# Substitutions in a minibinder against flagellar protein FliT

Target, FliT from Fontibacillus: MDKHNDSLLGIRQELYLNLLGCAKSQYTLINSLSSNEKYEETFSELSNQWDQICNEIEDLDHQIGPVKEAETFLIGIMNEIMECLHSIDKQIQDIVGSAGHDLKIVKDQRMLVDAYYGMGRKGLDSMYFDEKK

Starting minibinder: MSDIKEEFKEYDKTVDIAIAAGEQKKKNFRNAPLSSDERKEFRKFLLGLDIARQFKRLFKLFINSTGGFEDDEGDDRDDDDD

Structure prediction before any mutation:
Amino acid sequence: MDKHNDSLLGIRQELYLNLLGCAKSQYTLINSLSSNEKYEETFSELSNQWDQICNEIEDLDHQIGPVKEAETFLIGIMNEIMECLHSIDKQIQDIVGSAGHDLKIVKDQRMLVDAYYGMGRKGLDSMYFDEKK
Amino acid sequence: MSDIKEEFKEYDKTVDIAIAAGEQKKKNFRNAPLSSDERKEFRKFLLGLDIARQFKRLFKLFINSTGGFEDDEGDDRDDDDD
Repeated sequence: MDKHNDSLLGIRQELYLNLLGCAKSQYTLINSLSSNEKYEETFSELSNQWDQICNEIEDLDHQIGPVKEAETFLIGIMNEIMECLHSIDKQIQDIVGSAGHDLKIVKDQRMLVDAYYGMGRKGLDSMYFDEKK
Repeated sequence: MSDIKEEFKEYDKTVDIAIAAGEQKKKNFRNAPLSSDERKEFRKFLLGLDIARQFKRLFKLFINSTGGFEDDEGDDRDDDDD
């Protein structure tokens, strides 16, 4: 393993922490909506920062390759990011009301992500003990 | 698991349809007078589109990060990380 790659792994980890920071800031804005009427502009700025950070991560993925299963700390950060977006999505549904069927599609996809990352019963350690193992 | 790749394809398609519908609503908003209440509802809808885009980006990052990117049995197994 190249020591240069170890440095880039640290940078990618920091970018994921920055991504989590953006999501937490958006959650704070949504959670305090009644006290901040101008949240939409700030929310959109954070969404733009999110996109820029994702671009940087994609560039690093091209240089380093995909996240390896041994990078358990980084995988933990990625799970925290997913949980934070779920929390924001839940708050937006409470705020938006029935804006249209398009937001229903986003809601349905959240359930799919939960099945894969949060409540996965396949592909990880068994949630239920399997004696053949 | 090939199941997660198929589920991502459906998710990606669904989000693209929602974004296209949202962009059409933006055009309609520009061309129609809306009440103050209708504008507030439309702004909330735009927040939902922001989150949908963020989910799509994140999910793509996670799929690319968790198992190598395998297209449907491409003839050459070059890295798609160009």

Nothing was measured in a laboratory, and all structures and outcomes below were computed.

## L47M, I51T, L58R and F62P

For binding the target, L47M, I51T, L58R and F62P were predicted to be highly detrimental. The mutant could not be placed reliably. All four original residues lay on the binder's second helix, with Leu58 against the target's Trp50, Ile81, Met82 and Leu85. Arginine brought charge to that nonpolar patch, and proline tends to break helices, so either could have contributed. The starting design remained the baseline, the best design so far.

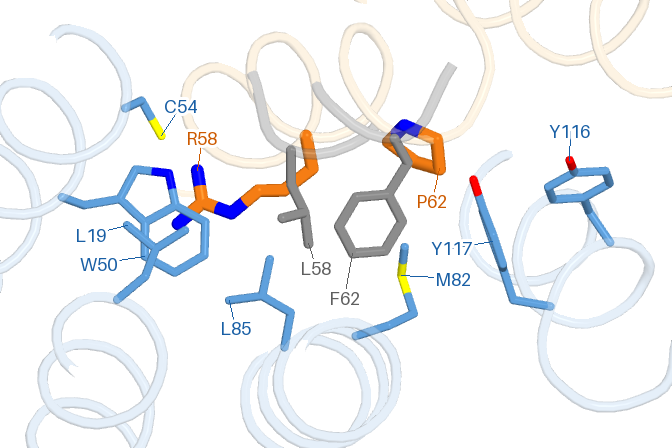
L58R and F62P laid onto the earlier pose near target Trp50, Met82 and Leu85, with old side chains gray, new ones orange and target residues blue. These views use one predicted model apiece and draw its polar contacts as dashes; some don't hold up in repeat predictions, and the text doesn't count them.

## Q54F, L61M and D80E

Once Q54F, L61M and D80E were introduced, the predicted interaction weakened sharply, and the baseline stood. No dependable pose emerged. Binder Gln54 had hydrogen-bonded to the target's Gln26 and Ser47, which a phenylalanine side chain cannot do. That loss was a plausible cause, although Leu61 had also contacted the target. Asp80 had lain in a loop without a stable contact.

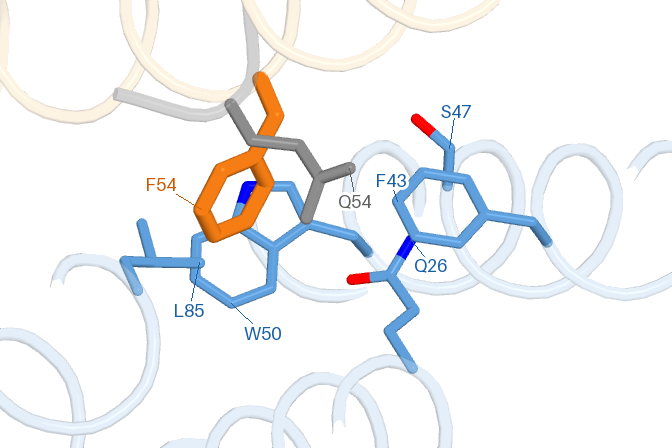
Q54F laid onto the earlier pose near target Gln26, Ser47 and Trp50.

## F45Y and L49D

Versus the baseline, the mutant with F45Y and L49D was predicted to bind worse and was discarded. Binder Phe45 had rested against target Ala99, and Leu49 had grazed target Leu103. Neither replacement held a contact, and in the shifted pose binder Lys44 lost its hold on the target's Ile95 and Val96. Added polarity may have suited this nonpolar stretch poorly.

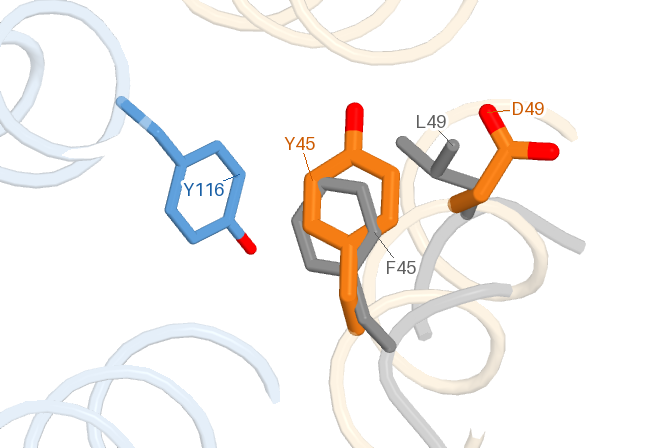
F45Y and L49D near target Tyr116, with the old binder laid onto the new pose.

## E10Q, L47V, F55L and L61R

The combination of E10Q, L47V, F55L and L61R was computed to be unfavorable and was dropped. Its placement was too uncertain to interpret. Valine shortened binder residue 47, which had reached the target's Tyr39, Phe43 and Ile92, and leucine removed the ring beside target Met82 and Leu85. Arginine put charge next to target Cys54 and Ile57. Any of these could have cost nonpolar packing.

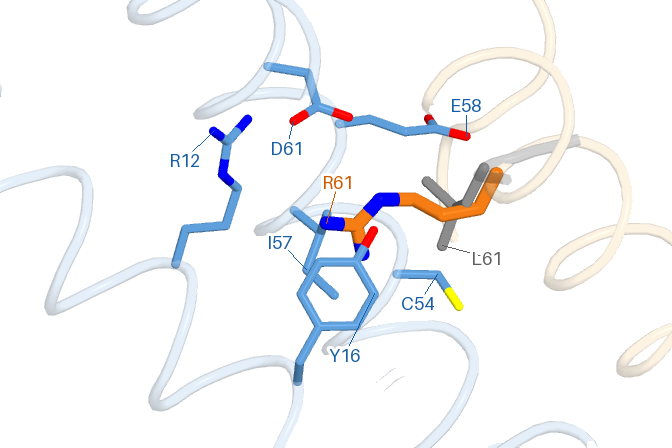
L61R laid onto the earlier pose near target Cys54, Ile57 and Glu58.

## Y11S, R43H, Q54W and R57H

In terms of predicted binding, Y11S, R43H, Q54W and R57H did great harm, leaving the baseline unchanged. Again the model found no trustworthy pose. Binder Arg57 had formed salt bridges with the target's Asp51 and Glu58, which the shorter, mostly uncharged histidine was unlikely to preserve. Gln54 had also given way to a bulky ring in another failed mutant, suggesting a need for a slim polar side chain, though neither mutant isolated it.

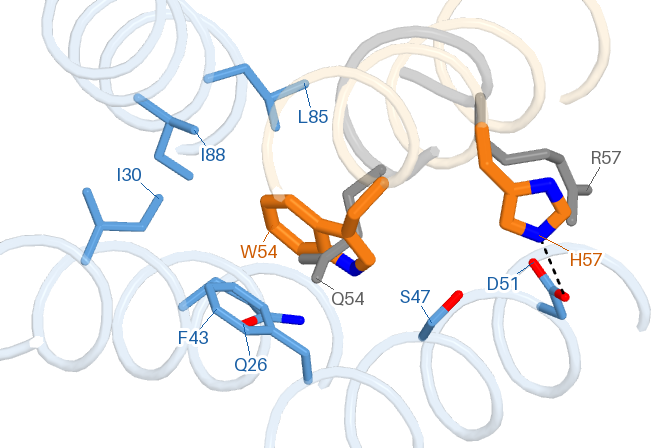
Q54W and R57H near target Gln26, Ser47 and Asp51.

## E10S, G22N and D50S

With E10S, G22N and D50S in place, the modelled interaction weakened, and the mutant was set aside. Binder positions 10 and 22 had no persistent contacts before or after. Ser50 stayed against target Phe43 and exchanged packing on target Ser47 for a hydrogen bond. However, the pose moved, separating binder Lys44 from target Ile95 and Val96, and binder Ile51 from target Ile92. These losses may have outweighed the new bond.

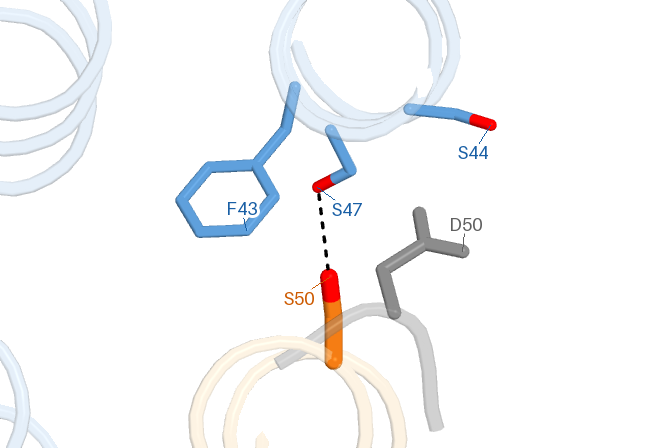
D50S beside target Phe43 and Ser47.

## L61F and S65M

Compared with the baseline, the mutant carrying L61F and S65M was predicted to bind better and replaced it. Binder Phe61 kept leucine's contacts with the target's Cys54, Ile57 and Glu58 and also reached Tyr16. Met65 lost a backbone hydrogen bond to target Val67 but packed against both Val67 and Ile75. The larger nonpolar side chains probably covered more of the target, though their contributions could not be separated.

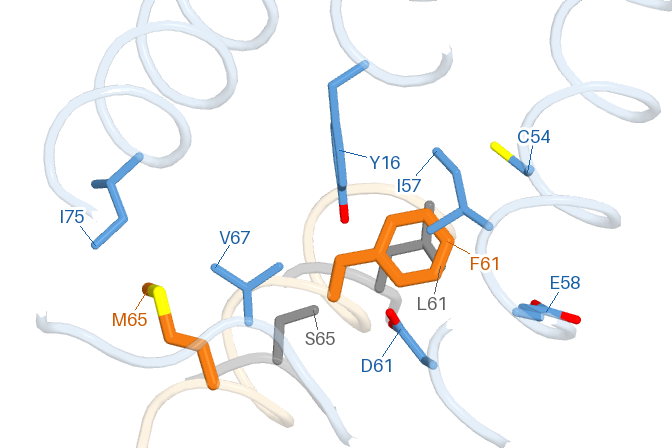
L61F and S65M among target Tyr16, Cys54, Ile57, Val67 and Ile75.

## I51N, F55M and F59L

Together, I51N, F55M and F59L were favorable in the prediction and joined the baseline. Binder Asn51 left target Phe43, stayed against Ile88 and hydrogen-bonded to the backbone of Leu85. Met55 retained the target's Leu85 and His86 and reached Val96, while Leu59 kept only target Met82. Both lost contacts their phenylalanines had made. The new bond may have helped, as may a shift that brought the binder's first helix against target Ile95, Val96 and Ala99.

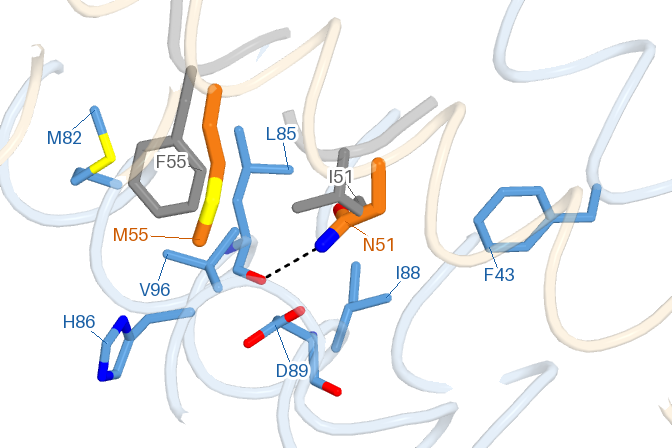
I51N and F55M near target Leu85, His86, Ile88 and Val96.

## Y11E, N64R and G68E

As far as binding went, Y11E, N64R and G68E were predicted to be severely detrimental and were not retained. Binder Tyr11 had hydrogen-bonded to target His86 and packed against His86 and Val96. Asn64 had only brushed target Pro66, and Gly68 had no lasting partner. All three became charged, but without a credible pose the contacts could not identify the cause.

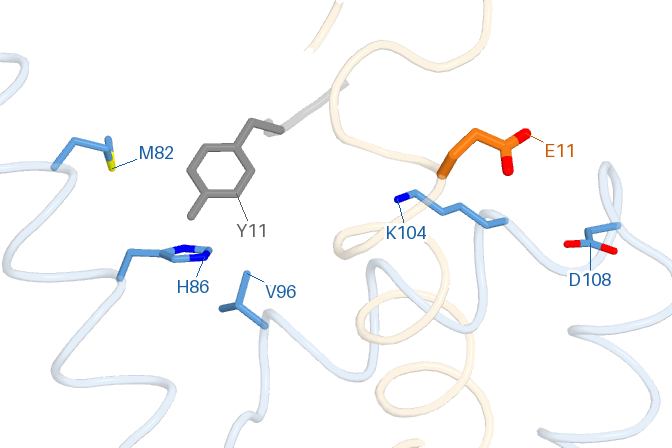
Y11E laid onto the earlier pose near target His86 and Val96.

## K44L and D50Q

After K44L and D50Q were introduced, the predicted interaction was essentially unaltered, so the baseline stayed. Both original residues had by then made only glancing contacts. Binder Leu44 now packed against target Val96, and Gln50 against target Phe43 and Ser47. The first helix, however, lost its contacts with the target's Ile95, Val96 and Ala99, so gains and losses may have cancelled.

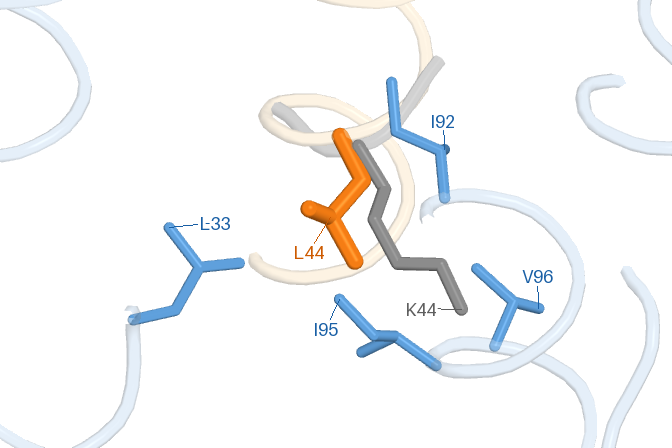
K44L near target Ile92, Ile95 and Val96, with the old binder laid onto the new pose.

## G48V and F61V

Against the baseline, the mutant with G48V and F61V was expected to bind far worse and was rejected. Binder Val48 packed against target Ile92, which glycine had scarcely reached. Val61 kept the target's Ile57 and Glu58 but lost Tyr16 and Cys54, consistent with a need for a large ring there. Both valines also favor helices only weakly, so neither could be blamed alone.

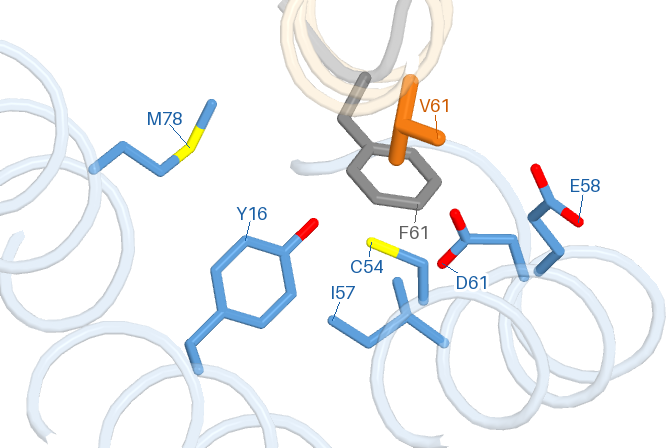
F61V near target Tyr16, Cys54, Ile57 and Glu58.

## Y11E, T14A, L47I and N51L

The set Y11E, T14A, L47I and N51L was modelled as unfavorable and went no further. Binder Ile47 added contacts with the target's Ile30, Glu40 and Ile92. Leu51 packed against target Leu85, Ile88 and Asp89 but gave up the hydrogen bond to the Leu85 backbone. Glu11 and Ala14 lost their predecessors' contacts. The extra packing apparently did not compensate for the lost bonds and first-helix contacts.

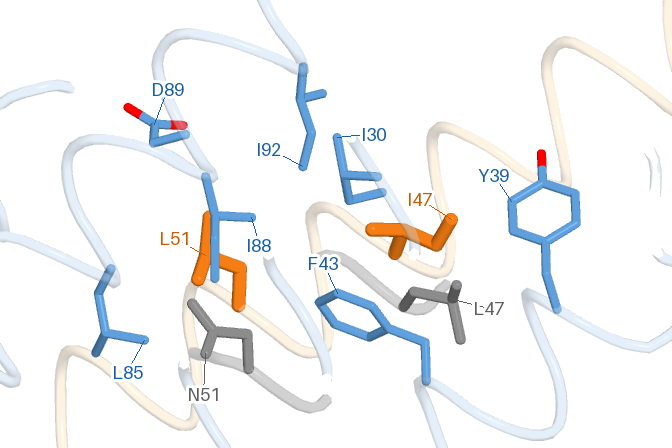
L47I and N51L among target Ile30, Tyr39, Phe43, Leu85 and Ile88.

## Y11E, K44L, D50Q and G68E

For target binding, Y11E, K44L, D50Q and G68E were predicted to be beneficial, and this mutant became the baseline. Binder Glu11 hydrogen-bonded to target His86 without tyrosine's packing. Leu44 lay against target Ile95 and Val96, Gln50 lay against target Phe43 and Ser47, and Glu68 found no regular partner.

K44L and D50Q alone had been neutral, while Y11E and G68E had fared very badly alongside N64R. The benefit therefore seemed to depend on the combination, and the earlier failure may have owed something to Arg64.

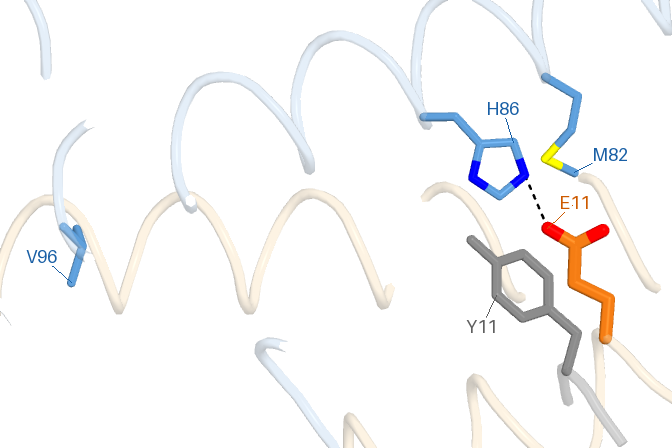
Y11E near target Met82, His86 and Val96.

## D16E, G48L and L58M

Once D16E, G48L and L58M were added, the computed interaction remained about the same, and they were not adopted. Binder Met58 preserved leucine's contacts with target Trp50, Ile81 and Met82 and added Tyr16 and Met78, suggesting room for another nonpolar side chain. Leu48 traded a backbone hydrogen bond with target Tyr116 for packing on Asp89 and Ile92. Binder position 16 stayed out of contact.

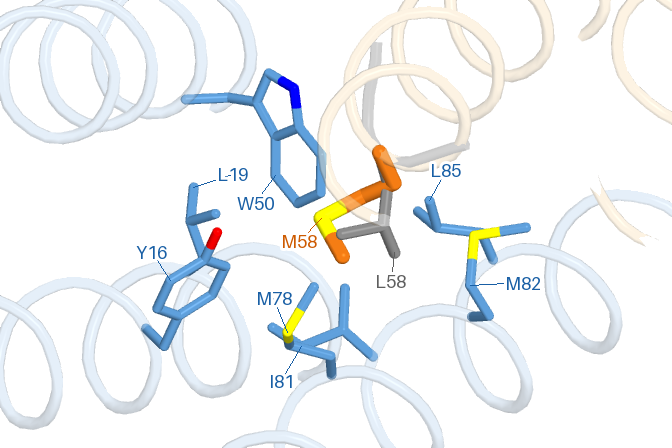
L58M among target Tyr16, Trp50, Met78, Ile81 and Met82.

## S2D, A32E, L34Y and F62Y

Relative to the baseline, the mutant with S2D, A32E, L34Y and F62Y was predicted to bind worse and was abandoned. Binder Tyr62 still packed against target Met78 and Met82 and gained hydrogen bonds to Asn79 and the nearby backbone. Asp2 lost serine's bond to target Glu69, possibly through charge repulsion. Binder loop positions 32 and 34 made no sustained contacts. The contacts did not settle which change mattered.

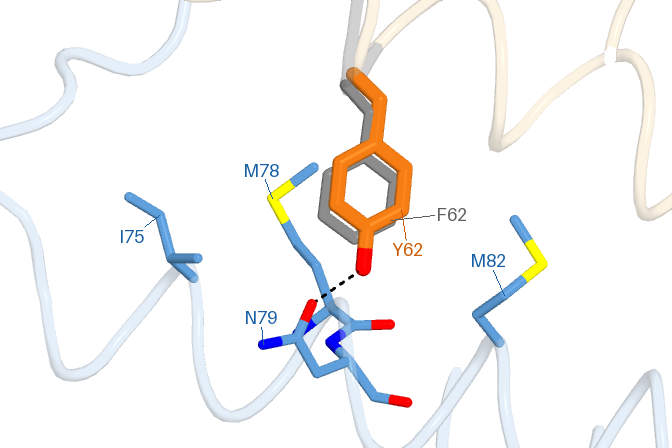
F62Y beside target Met78, Asn79 and Met82.

## L34E, E38Y, R43K and E68N

The prediction for L34E, E38Y, R43K and E68N was strongly unfavorable, and the baseline held. Binder Lys43 preserved the salt bridge to target Glu40. Tyr38 lost only faint contacts with target Leu103 and Val106, Asn68 grazed target Pro66, and position 34 remained unengaged. The pose shifted, but these small differences did not explain so large a decline.

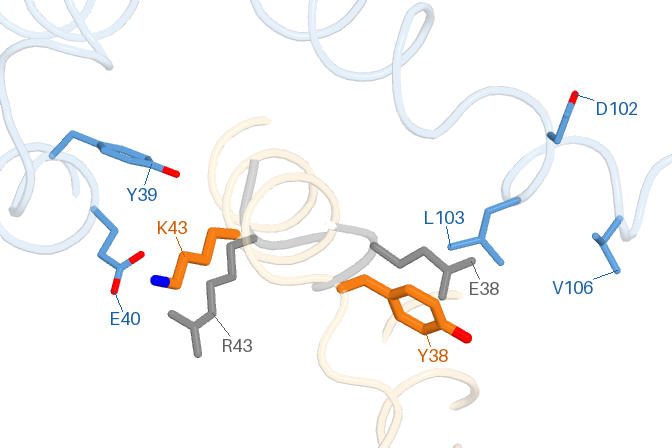
R43K and E38Y near target Glu40, Leu103 and Val106.

## R43S and F62M

As regards binding, R43S and F62M were predicted to be neutral and were not carried forward. Binder Ser43 replaced the salt bridge to target Glu40 with a hydrogen bond. Met62 kept target Met78 and Asn79 but lost Met82, which binder Met55 picked up. Neither the charge at 43 nor the ring at 62 appeared essential.

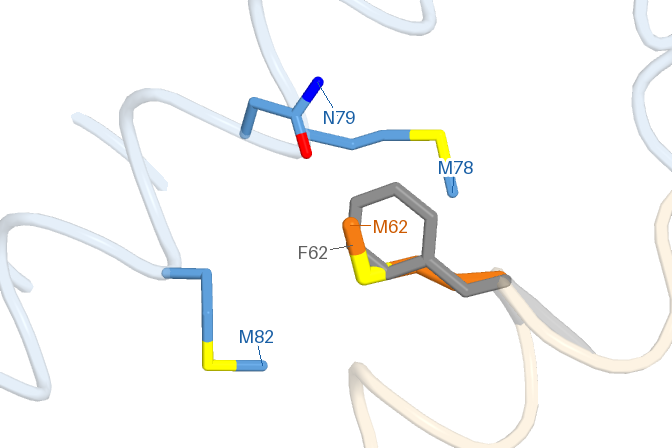
F62M beside target Met78, Asn79 and Met82.

## The final design

The best design carried Y11E, K44L, D50Q, I51N, F55M, F59L, L61F, S65M and G68E. It was predicted to bind far better than the start, with a confidently modelled interface.

Final sequence: MSDIKEEFKEEDKTVDIAIAAGEQKKKNFRNAPLSSDERKEFRLFLLGLQNARQMKRLLKFFINMTGEFEDDEGDDRDDDDD

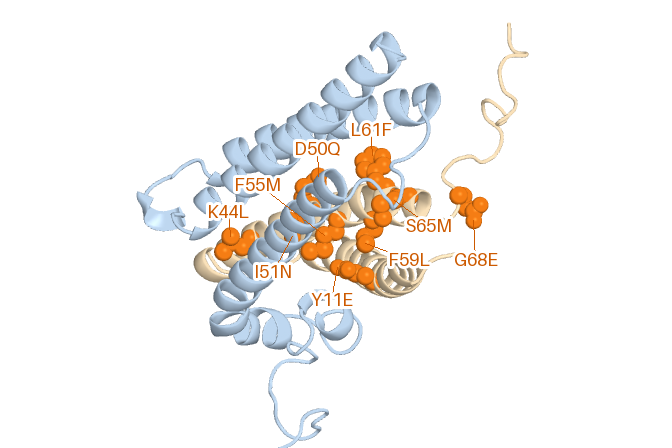
The final complex, with the target pale blue, the binder pale orange and side chains that differ from the start as orange spheres.

## What the target wants from a binder

The predictions favored an interface carried by the binder's second helix, although grouped substitutions make each assignment an inference. Its nonpolar positions suited leucine at 47 against target Tyr39 and Phe43, leucine or methionine at 58 against target Trp50, and phenylalanine at 61 against target Tyr16 and Ile57. Position 62 accepted phenylalanine or methionine beside target Met78. Leu44, Met55, Leu59 and Met65 extended this surface.

Among polar binder residues, the predictions favored Asn51 bonded to the backbone of target Leu85, Gln54 bonded to target Gln26 and Ser47, and Arg57 paired with target Asp51 and Glu58. Gln50, beside target Phe43, and Glu11, bonded to target His86, helped only as part of a combination.

The predictions argued against bulky rings at binder position 54, histidine at 57, arginine at 58 or 61, valine at 61 and proline at 62. Extra contacts alone did not ensure better predicted binding, especially when a shift in pose gave up others.